Designing a nanobody against the ribonuclease P protein component

The target is the protein component of ribonuclease P from Betaproteobacteria, part of the enzyme that trims precursor transfer RNAs. The site spans strands, helices and loops, and mixes arginines with nonpolar side chains.

Target sequence: MNSEGTAGDTAQGAGLHRFLRSHKLHGTDEFSSVFAFRRVLRGQFYHLHYRPNGLDTARLGVVVAKKLARRANVRNLVKRIAREIFRRERAGLPACDLIARLQVSPAGVSRAQLNQDLRTLLTRLPRPSAPPPTSRASPPDTSDLST

Starting nanobody (VHH) sequence: EVQLVESGGGLVQPGGSLRLSCAASGRTSSLDDMAWYRQAPGKGRELVAGIFNEGITFYADSVKGRFTISRDNAKNTLYLQMNSLRPEDTAVYYCAADILRIGSFSETQGDYYDYWGQGTLVTVSS

Backbone model:
């Protein structure tokens, strides 16, 4: 099991896709810190709260309120689904503390719908500056990113 | 529309306590997040504490362990219990509320909220 949280590792092997303790938010203070940062990407089913963390890896917390899913096995299923997507995507994510907070009842919502929503939100996370491109003369007309 | 009215501010000595209230009225069934902000003289407005409709709370580092946010959804009222007050807590305190948004992609940042109260002054001075 590789516990090094370095981004950019090869996305191979089961060890790289595990959801390790170092990849989780722990305790009320870490959740509060992310929420108090007030950066939120809103999707169809989730709000994704985020805060840059200064570590080598993204970390995840998941919130499923009892009022949205009264049965514990349903709440745990939704959490497991979110953690599964995070495990697969973690190596390519910016080093942010993340909280995926479910906003709607999961009744009648497929696993595929939940997955697609969360994956879309993860792709919209702001990236720190990439290493400088090897050329400043990049074609500006089709790959120009402004925002 | 939603209206927010704060109360409970006043003058208190360092180490003292105050409890702020914010009564929400109007179309309150659409409310989601609520928060307390404060603005000291000559400074920008800053988050103090927030609470989601499902009861999850969060706090600025400067107030953790001293302040407690709570809400009573039946009374549509937000509270801030402020203990161990310091002169640095002197500010106008504002209640803020957001409405629930579902089904569209967007980003929210900073102190953007749909509704704000007029504020209540808290002065901590010996």
């Amino acid at each position: 099991m590789n516990s090094e949280g370095t981004a950019g590792d090869t996305a191979q092997g089961a060890g790289l896709h595990r959801f390790l303790r170092s990849h989780k938010l722990h305790g009320t203070d870490e959740f509060s810190s992310v929420f108090a940062f007030r950066r939120v990407l809103r999707g169809q089913f989730y709000h994704l709260h985020y805060r840059p963390n200064g570590l080598d890896t993204a970390r995840l917390g998941v919130v499923v309120a009892k009022k949205l899913a009264r049965r514990a096995n349903v709440r745990n299923l939704v959490k497991r689904i979110a953690r599964e997507i995070f495990r697969r995507e973690r190596a390519g994510l910016p080093a942010c503390d993340l909280i995926a907070r479910l906003q709607v009842s999961p009744a009648g919502v497929s696993r595929a719908q939940l997955n697609q929503d969360l994956r879309t939100l993860l792709t919209r996370l702001p990236r720190p500056s990439a290493p400088p491109p090897t050329s400043r003369a990049s074609p500006p007309d089709t790959s120009d990113l402004s925002t | 529309e939603v209206q927010l009215v704060e109360s409970g501010g006043g003058l208190v000595q360092p180490g003292g306590s105050l409890r702020l209230s914010c009564a929400a009225s109007g179309r309150t069934s659409s409310l989601d997040d609520m928060a307390w902000y404060r603005q000291a003289p000559g400074k920008g407005r800053e988050l103090v504490a927030g609470i989601f409709n499902e009861g999850i709370t969060f706090y600025a580092d400067s107030v953790k362990g001293r302040f407690t946010i709570s809400r009573d959804n039946a009374k549509n009222t937000l509270y801030l219990q402020m203990n161990s007050l310091r002169p640095e807590d002197t500010a106008v305190y504002y209640c803020a509320a957001d409405i629930l948004r579902i089904g569209s992609f967007s980003e929210t940042q900073g102190d953007y909220y749909d509704y704000w109260g007029q504020g209540t002054l808290v002065t901590v001075s010996s």

All structures and effects on binding are computed estimates, untested by experiment. Residues are numbered sequentially along each chain, not by an antibody scheme. Each round makes replacements in the baseline, the best design so far, and is compared with it.

1. Is weaker binding expected with E54P? Yes, far weaker binding is predicted. In the baseline, Glu54 of CDR2 rests against target Ala65 and forms a salt bridge with target Arg101. The proline variant cannot be placed reliably on the target. Proline removes the charge and restricts the backbone, and either change could be responsible. Glu54 stays.

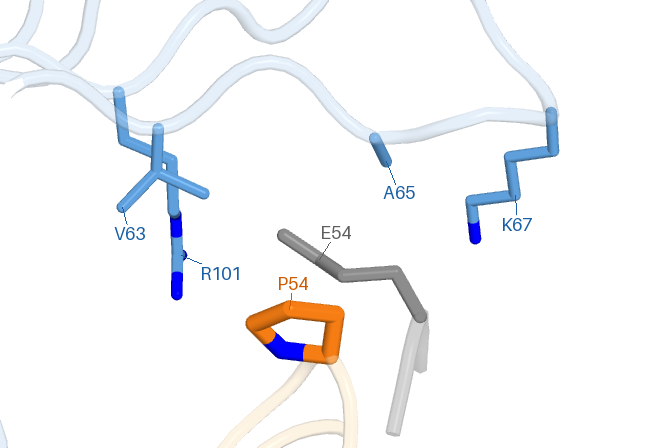
E54P near target Val63, Ala65, Lys67 and Arg101, with the old side chain gray, the new one orange and target residues blue. The close-ups each come from a single predicted structure, whose polar contacts are dashed; some don't hold up in repeat predictions, and the text doesn't count them.

2. Does the R101F+G103Y variant retain less modeled affinity than the baseline? Yes, it is predicted to retain much less. In CDR3, binder Arg101 sits near the similarly charged target Arg42, while Gly103 grazes target Gly43 and Gln44. With both replaced, no dependable binding arrangement emerges. Two bulky rings may disturb the loop, though their effects cannot be separated. Neither is kept.

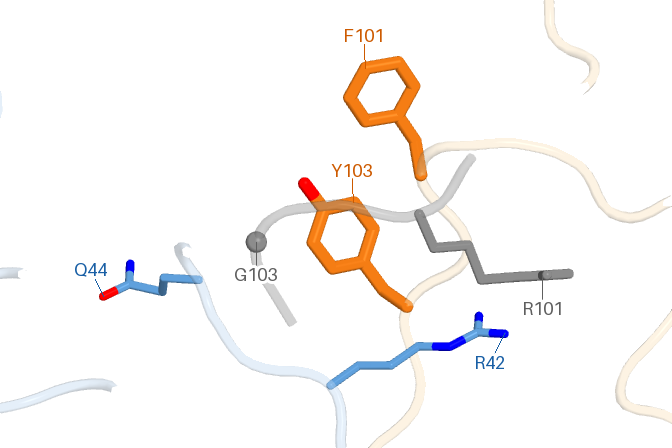
R101F+G103Y beside target Arg42 and Gln44.

3. Is Q109Y a good idea or a bad idea for binding? A good idea, as predicted affinity rises. Gln109 of CDR3 both lies against target Arg39 and hydrogen-bonds to it. Tyrosine keeps the packing, gives up that bond and gains a backbone hydrogen bond to target Ser135. Elsewhere, binder Asp33 switches its salt bridge from target Arg101 to Arg38, and binder Arg101 settles against target Arg42. A flat ring plausibly suits the long arginine side chain, although these other adjustments may contribute. This variant becomes the baseline.

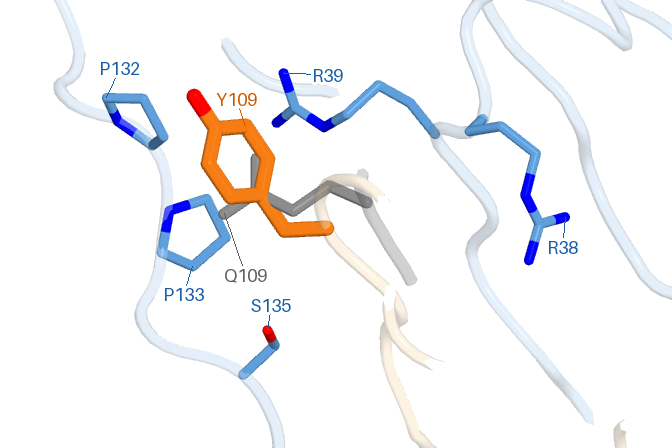
Q109Y with target Arg38, Arg39, Pro132, Pro133 and Ser135.

4. If G110D is made, does binding suffer? Yes, it is expected to suffer. Gly110 of CDR3 shares a main-chain hydrogen bond with target Arg38. Aspartate loses that bond and only brushes target Arg38 and Arg39, while binder Asp33 returns to target Arg101. Merely placing an acid near arginines apparently does not repay the lost backbone pairing. The baseline stands.

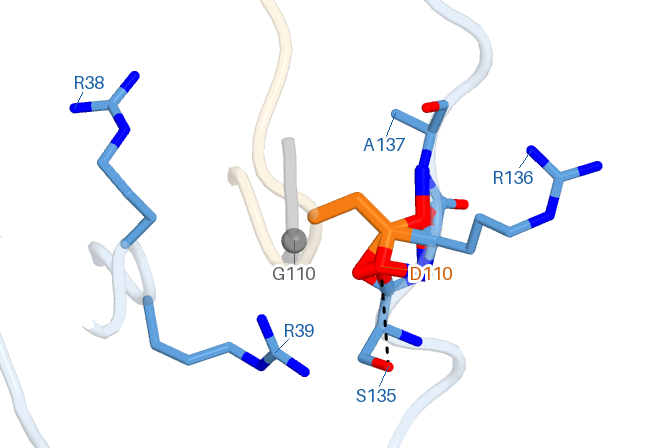
G110D near target Arg38, Arg39, Ser135 and Arg136.

5. Does R101N favor or disfavor binding? It strongly disfavors predicted binding. Despite their shared positive charge, binder Arg101 lies against target Arg42 in the baseline, whereas the asparagine variant finds no convincing position on the target. Arginines can stack, so the original side chain may supply packing or loop support that outweighs the repulsion. Arginine is retained.

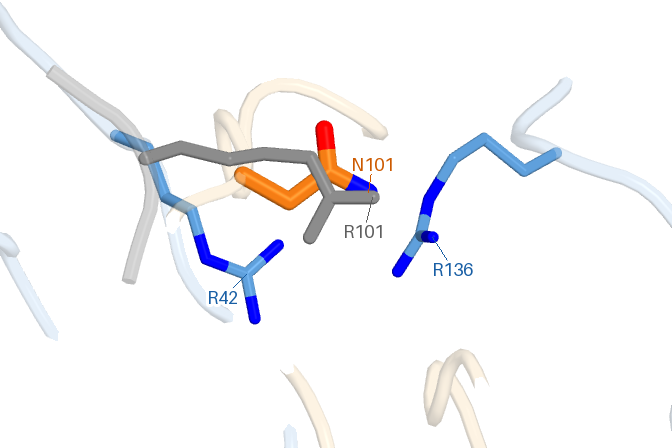
R101N beside target Arg42 and Arg136.

6. Is the R101E variant expected to bind less well than the baseline? Yes, weaker binding is predicted. Reversing the charge creates no salt bridge with target Arg42. Glutamate instead loses that contact and just skims target His47, again suggesting that arginine offers something beyond charge. The contacts do not explain why glutamate costs less than asparagine. The baseline is unchanged.

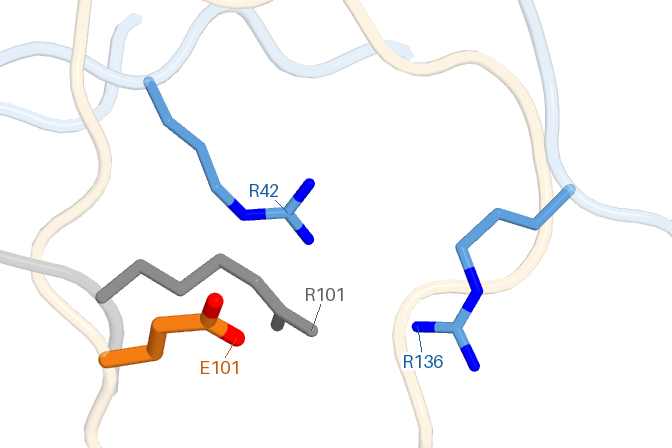
R101E beside target Arg42 and Arg136.

7. Is the S104P+G110D variant predicted to retain less affinity? Yes, its computed affinity is far lower. Ser104 of CDR3 lightly touches target Arg42 and Gly43, and proline keeps only the first of these contacts. Asp110 again loses the main-chain bond to target Arg38. The nanobody shifts, rearranging its salt bridges and losing the hydrogen bond from its Thr108 to target Arg42, despite some new packing elsewhere. Since G110D alone costs less, proline probably adds harm in this pairing, perhaps by stiffening the loop. The pair is dropped.

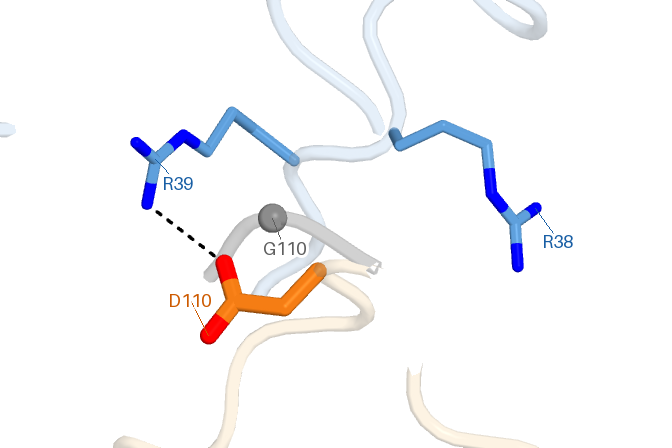
G110D, from S104P+G110D, with target Arg38 and Arg39.

8. Is F58R+D114T a good idea or a bad one? A bad one, as modeled binding drops sharply. Phe58 of CDR2 nestles against target Ser32, Phe35, Ala36 and Arg38, while Asp114 of CDR3 has no consistent target contact. The variant has no reliable docking position. Arginine seems poorly suited to a largely nonpolar patch bordered by positive charge, but an effect of D114T on loop shape cannot be excluded. Neither is adopted.

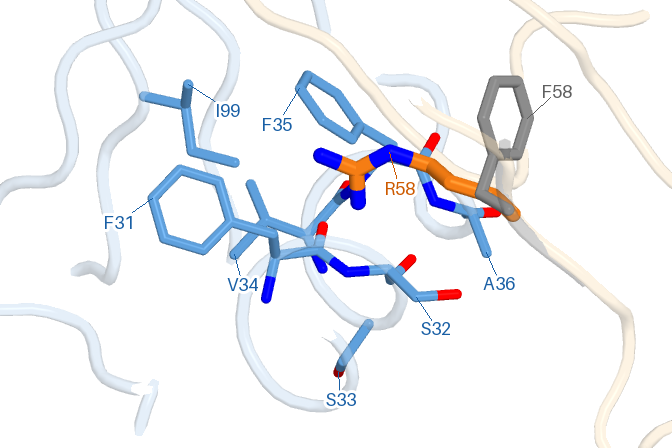
F58R near target Phe31, Ser32, Phe35 and Ala36.

9. If T108K+D111L is made, does binding suffer? Yes, it is predicted to suffer greatly. Thr108 of CDR3 pairs its backbone with target Val40 and hydrogen-bonds to target Arg42, while Asp111 makes only glancing contact with target Arg38 and Pro139. No well-defined complex results from the replacements. Adding a positive charge while removing a negative one may be costly beside so many arginines. The baseline stands.

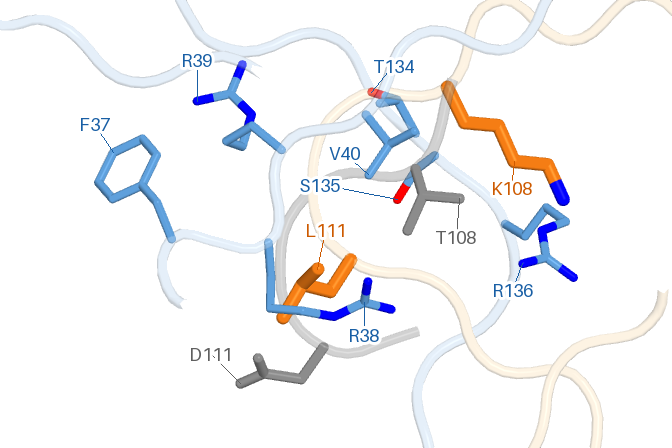
T108K+D111L with target Arg38, Arg39, Val40 and Arg136.

10. Does G103N+T108E favor or disfavor binding? It heavily disfavors computed binding. The baseline has Gly103 at the edge of target Gly43 and Gln44, and Thr108 bonded to target Val40 and Arg42, but the variant's placement is uncertain. The loop may need glycine's flexibility, threonine's compact hydroxyl-bearing side chain, or both, since neither position is tested alone. Both original residues stay.

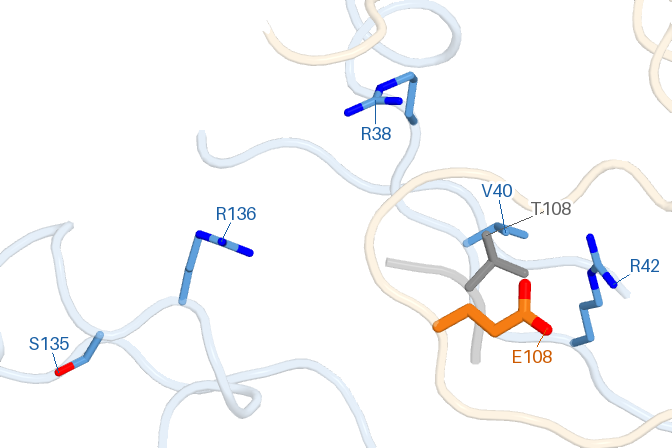
T108E near target Arg38, Val40, Arg42 and Arg136.

11. Is weaker binding expected with G110D+D111Y? No, better binding is predicted. The nanobody shifts, and Tyr111 takes over the main-chain bond to target Arg38 formerly made by Gly110. Where Asp111 hardly met the target, the tyrosine lies against target Arg38, Val40 and His49, and Asp110 now forms a salt bridge with target Arg39. Elsewhere, binder Asp33 replaces Asp32 as the partner of target Arg101, and packing against target Arg42 passes from binder Arg101 to Ser106. Because G110D alone is unfavorable, tyrosine appears to make the difference, perhaps by restoring the backbone pairing, though D111Y is never tested by itself. The pair enters the baseline.

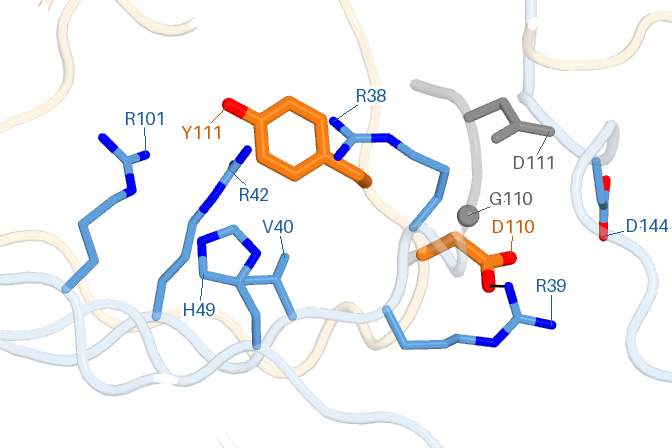
G110D+D111Y with target Arg38, Arg39, Val40 and His49.

12. Does the F52Y variant retain less computed affinity than the baseline? Yes, it is predicted to retain far less. Like Phe52 of CDR2, tyrosine contacts target Phe35, His49 and Arg101, and it adds a hydrogen bond to target Arg38. However, the nanobody moves, separating its Tyr111 from target His49 and breaking the backbone hydrogen bond between its Ser106 and target Arg124. Accommodating one hydroxyl seems to cost more than the new bond provides. Phe52 stays.

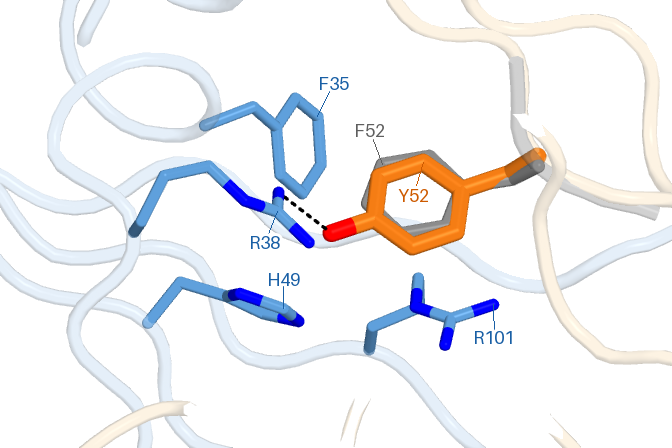
F52Y among target Phe35, Arg38, His49 and Arg101.

13. Is F52W+Y59S a good idea or a bad idea? A bad idea, as expected binding falls steeply. In the baseline's CDR2, Phe52 fits against target Phe35, His49 and Arg101, and Tyr59 makes a backbone hydrogen bond to target Ser32. The variant cannot be positioned with confidence. Tryptophan may be too large, consistent with the F52Y result, but Y59S could also contribute. Neither is kept.

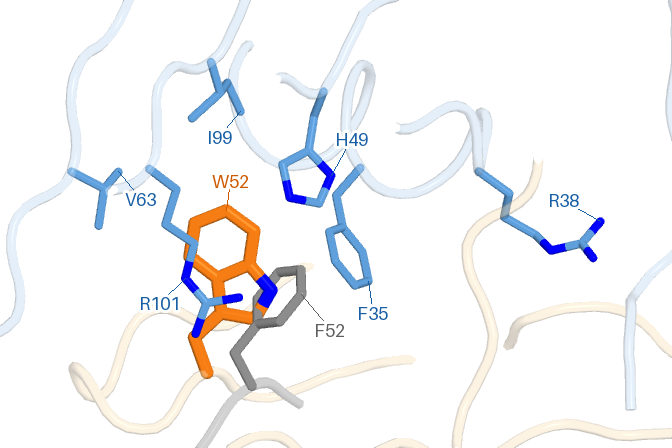
F52W among target Phe35, His49, Val63, Ile99 and Arg101.

14. If Y113V is made, does binding suffer? Yes, modeled binding suffers severely. Tyr113 of CDR3 hydrogen-bonds to target Arg38, and the valine variant yields no trustworthy complex. Valine lacks both the reach and the hydroxyl of tyrosine, which likely explains the loss. Tyr113 remains.

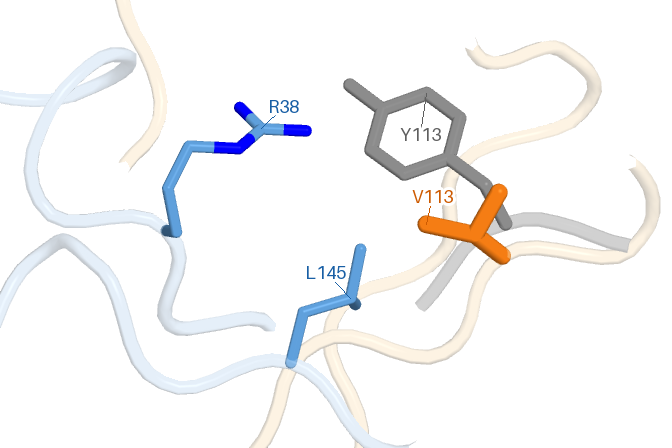
Y113V beside target Arg38 and Leu145.

15. Does F58D+Y111F favor or disfavor binding? It is predicted to disfavor binding strongly. Binder Phe58 covers the target helix around Phe35, and binder Tyr111 meets target Arg38, Val40 and His49, whereas the variant has no clear binding position. Losing the ring at 58 is chemically more drastic than losing the hydroxyl at 111, but the round isolates neither. The baseline stands.

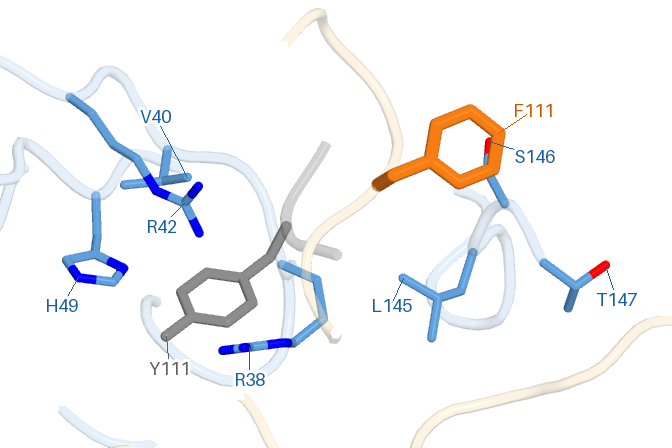
Y111F with target Arg38, Val40, Arg42 and His49.

The best design overall carries Q109Y+G110D+D111Y. It is predicted to bind far better than the starting nanobody, with a confidently modeled interface.

Final sequence: EVQLVESGGGLVQPGGSLRLSCAASGRTSSLDDMAWYRQAPGKGRELVAGIFNEGITFYADSVKGRFTISRDNAKNTLYLQMNSLRPEDTAVYYCAADILRIGSFSETYDYYYDYWGQGTLVTVSS

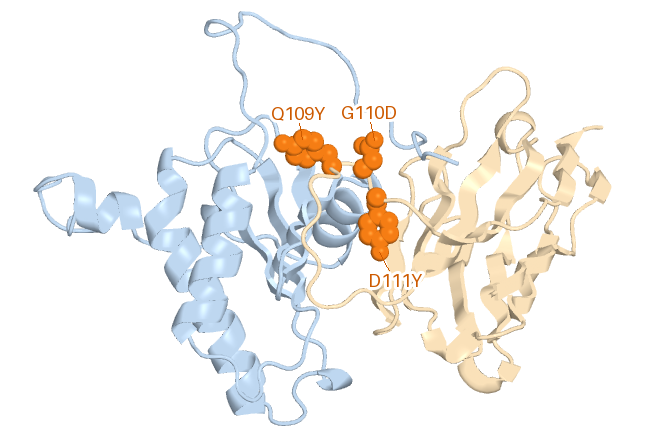
The final complex, with the target pale blue, the binder pale orange and side chains that differ from the start as orange spheres.

The predictions favor a CDR3 that pairs backbone to backbone with the target, joining binder Ser106, Tyr109 and Tyr111 to target Arg42, Val40 and Arg38, respectively. Tyrosines add packing along this stretch, with Tyr109 ending up against target Leu41, Tyr50 and Pro126. Aspartate at binder position 110 is favored only alongside Tyr111. Arginine remains preferred at binder position 101, as does a hydrogen-bonding tyrosine at 113.

Elsewhere, the favored design surrounds target Phe35 with nonpolar Phe52, Ile56 and Phe58. Its acidic Asp33 and Glu54 pair with target Arg101, and its Asp98 with target Arg42. The predictions argue against enlarging binder Phe52, putting proline at 54 or 104, and breaking backbone pairing without a substitute. Charged residues at 58 or 108 and larger ones at 103 also warrant caution, although that evidence comes only from paired replacements.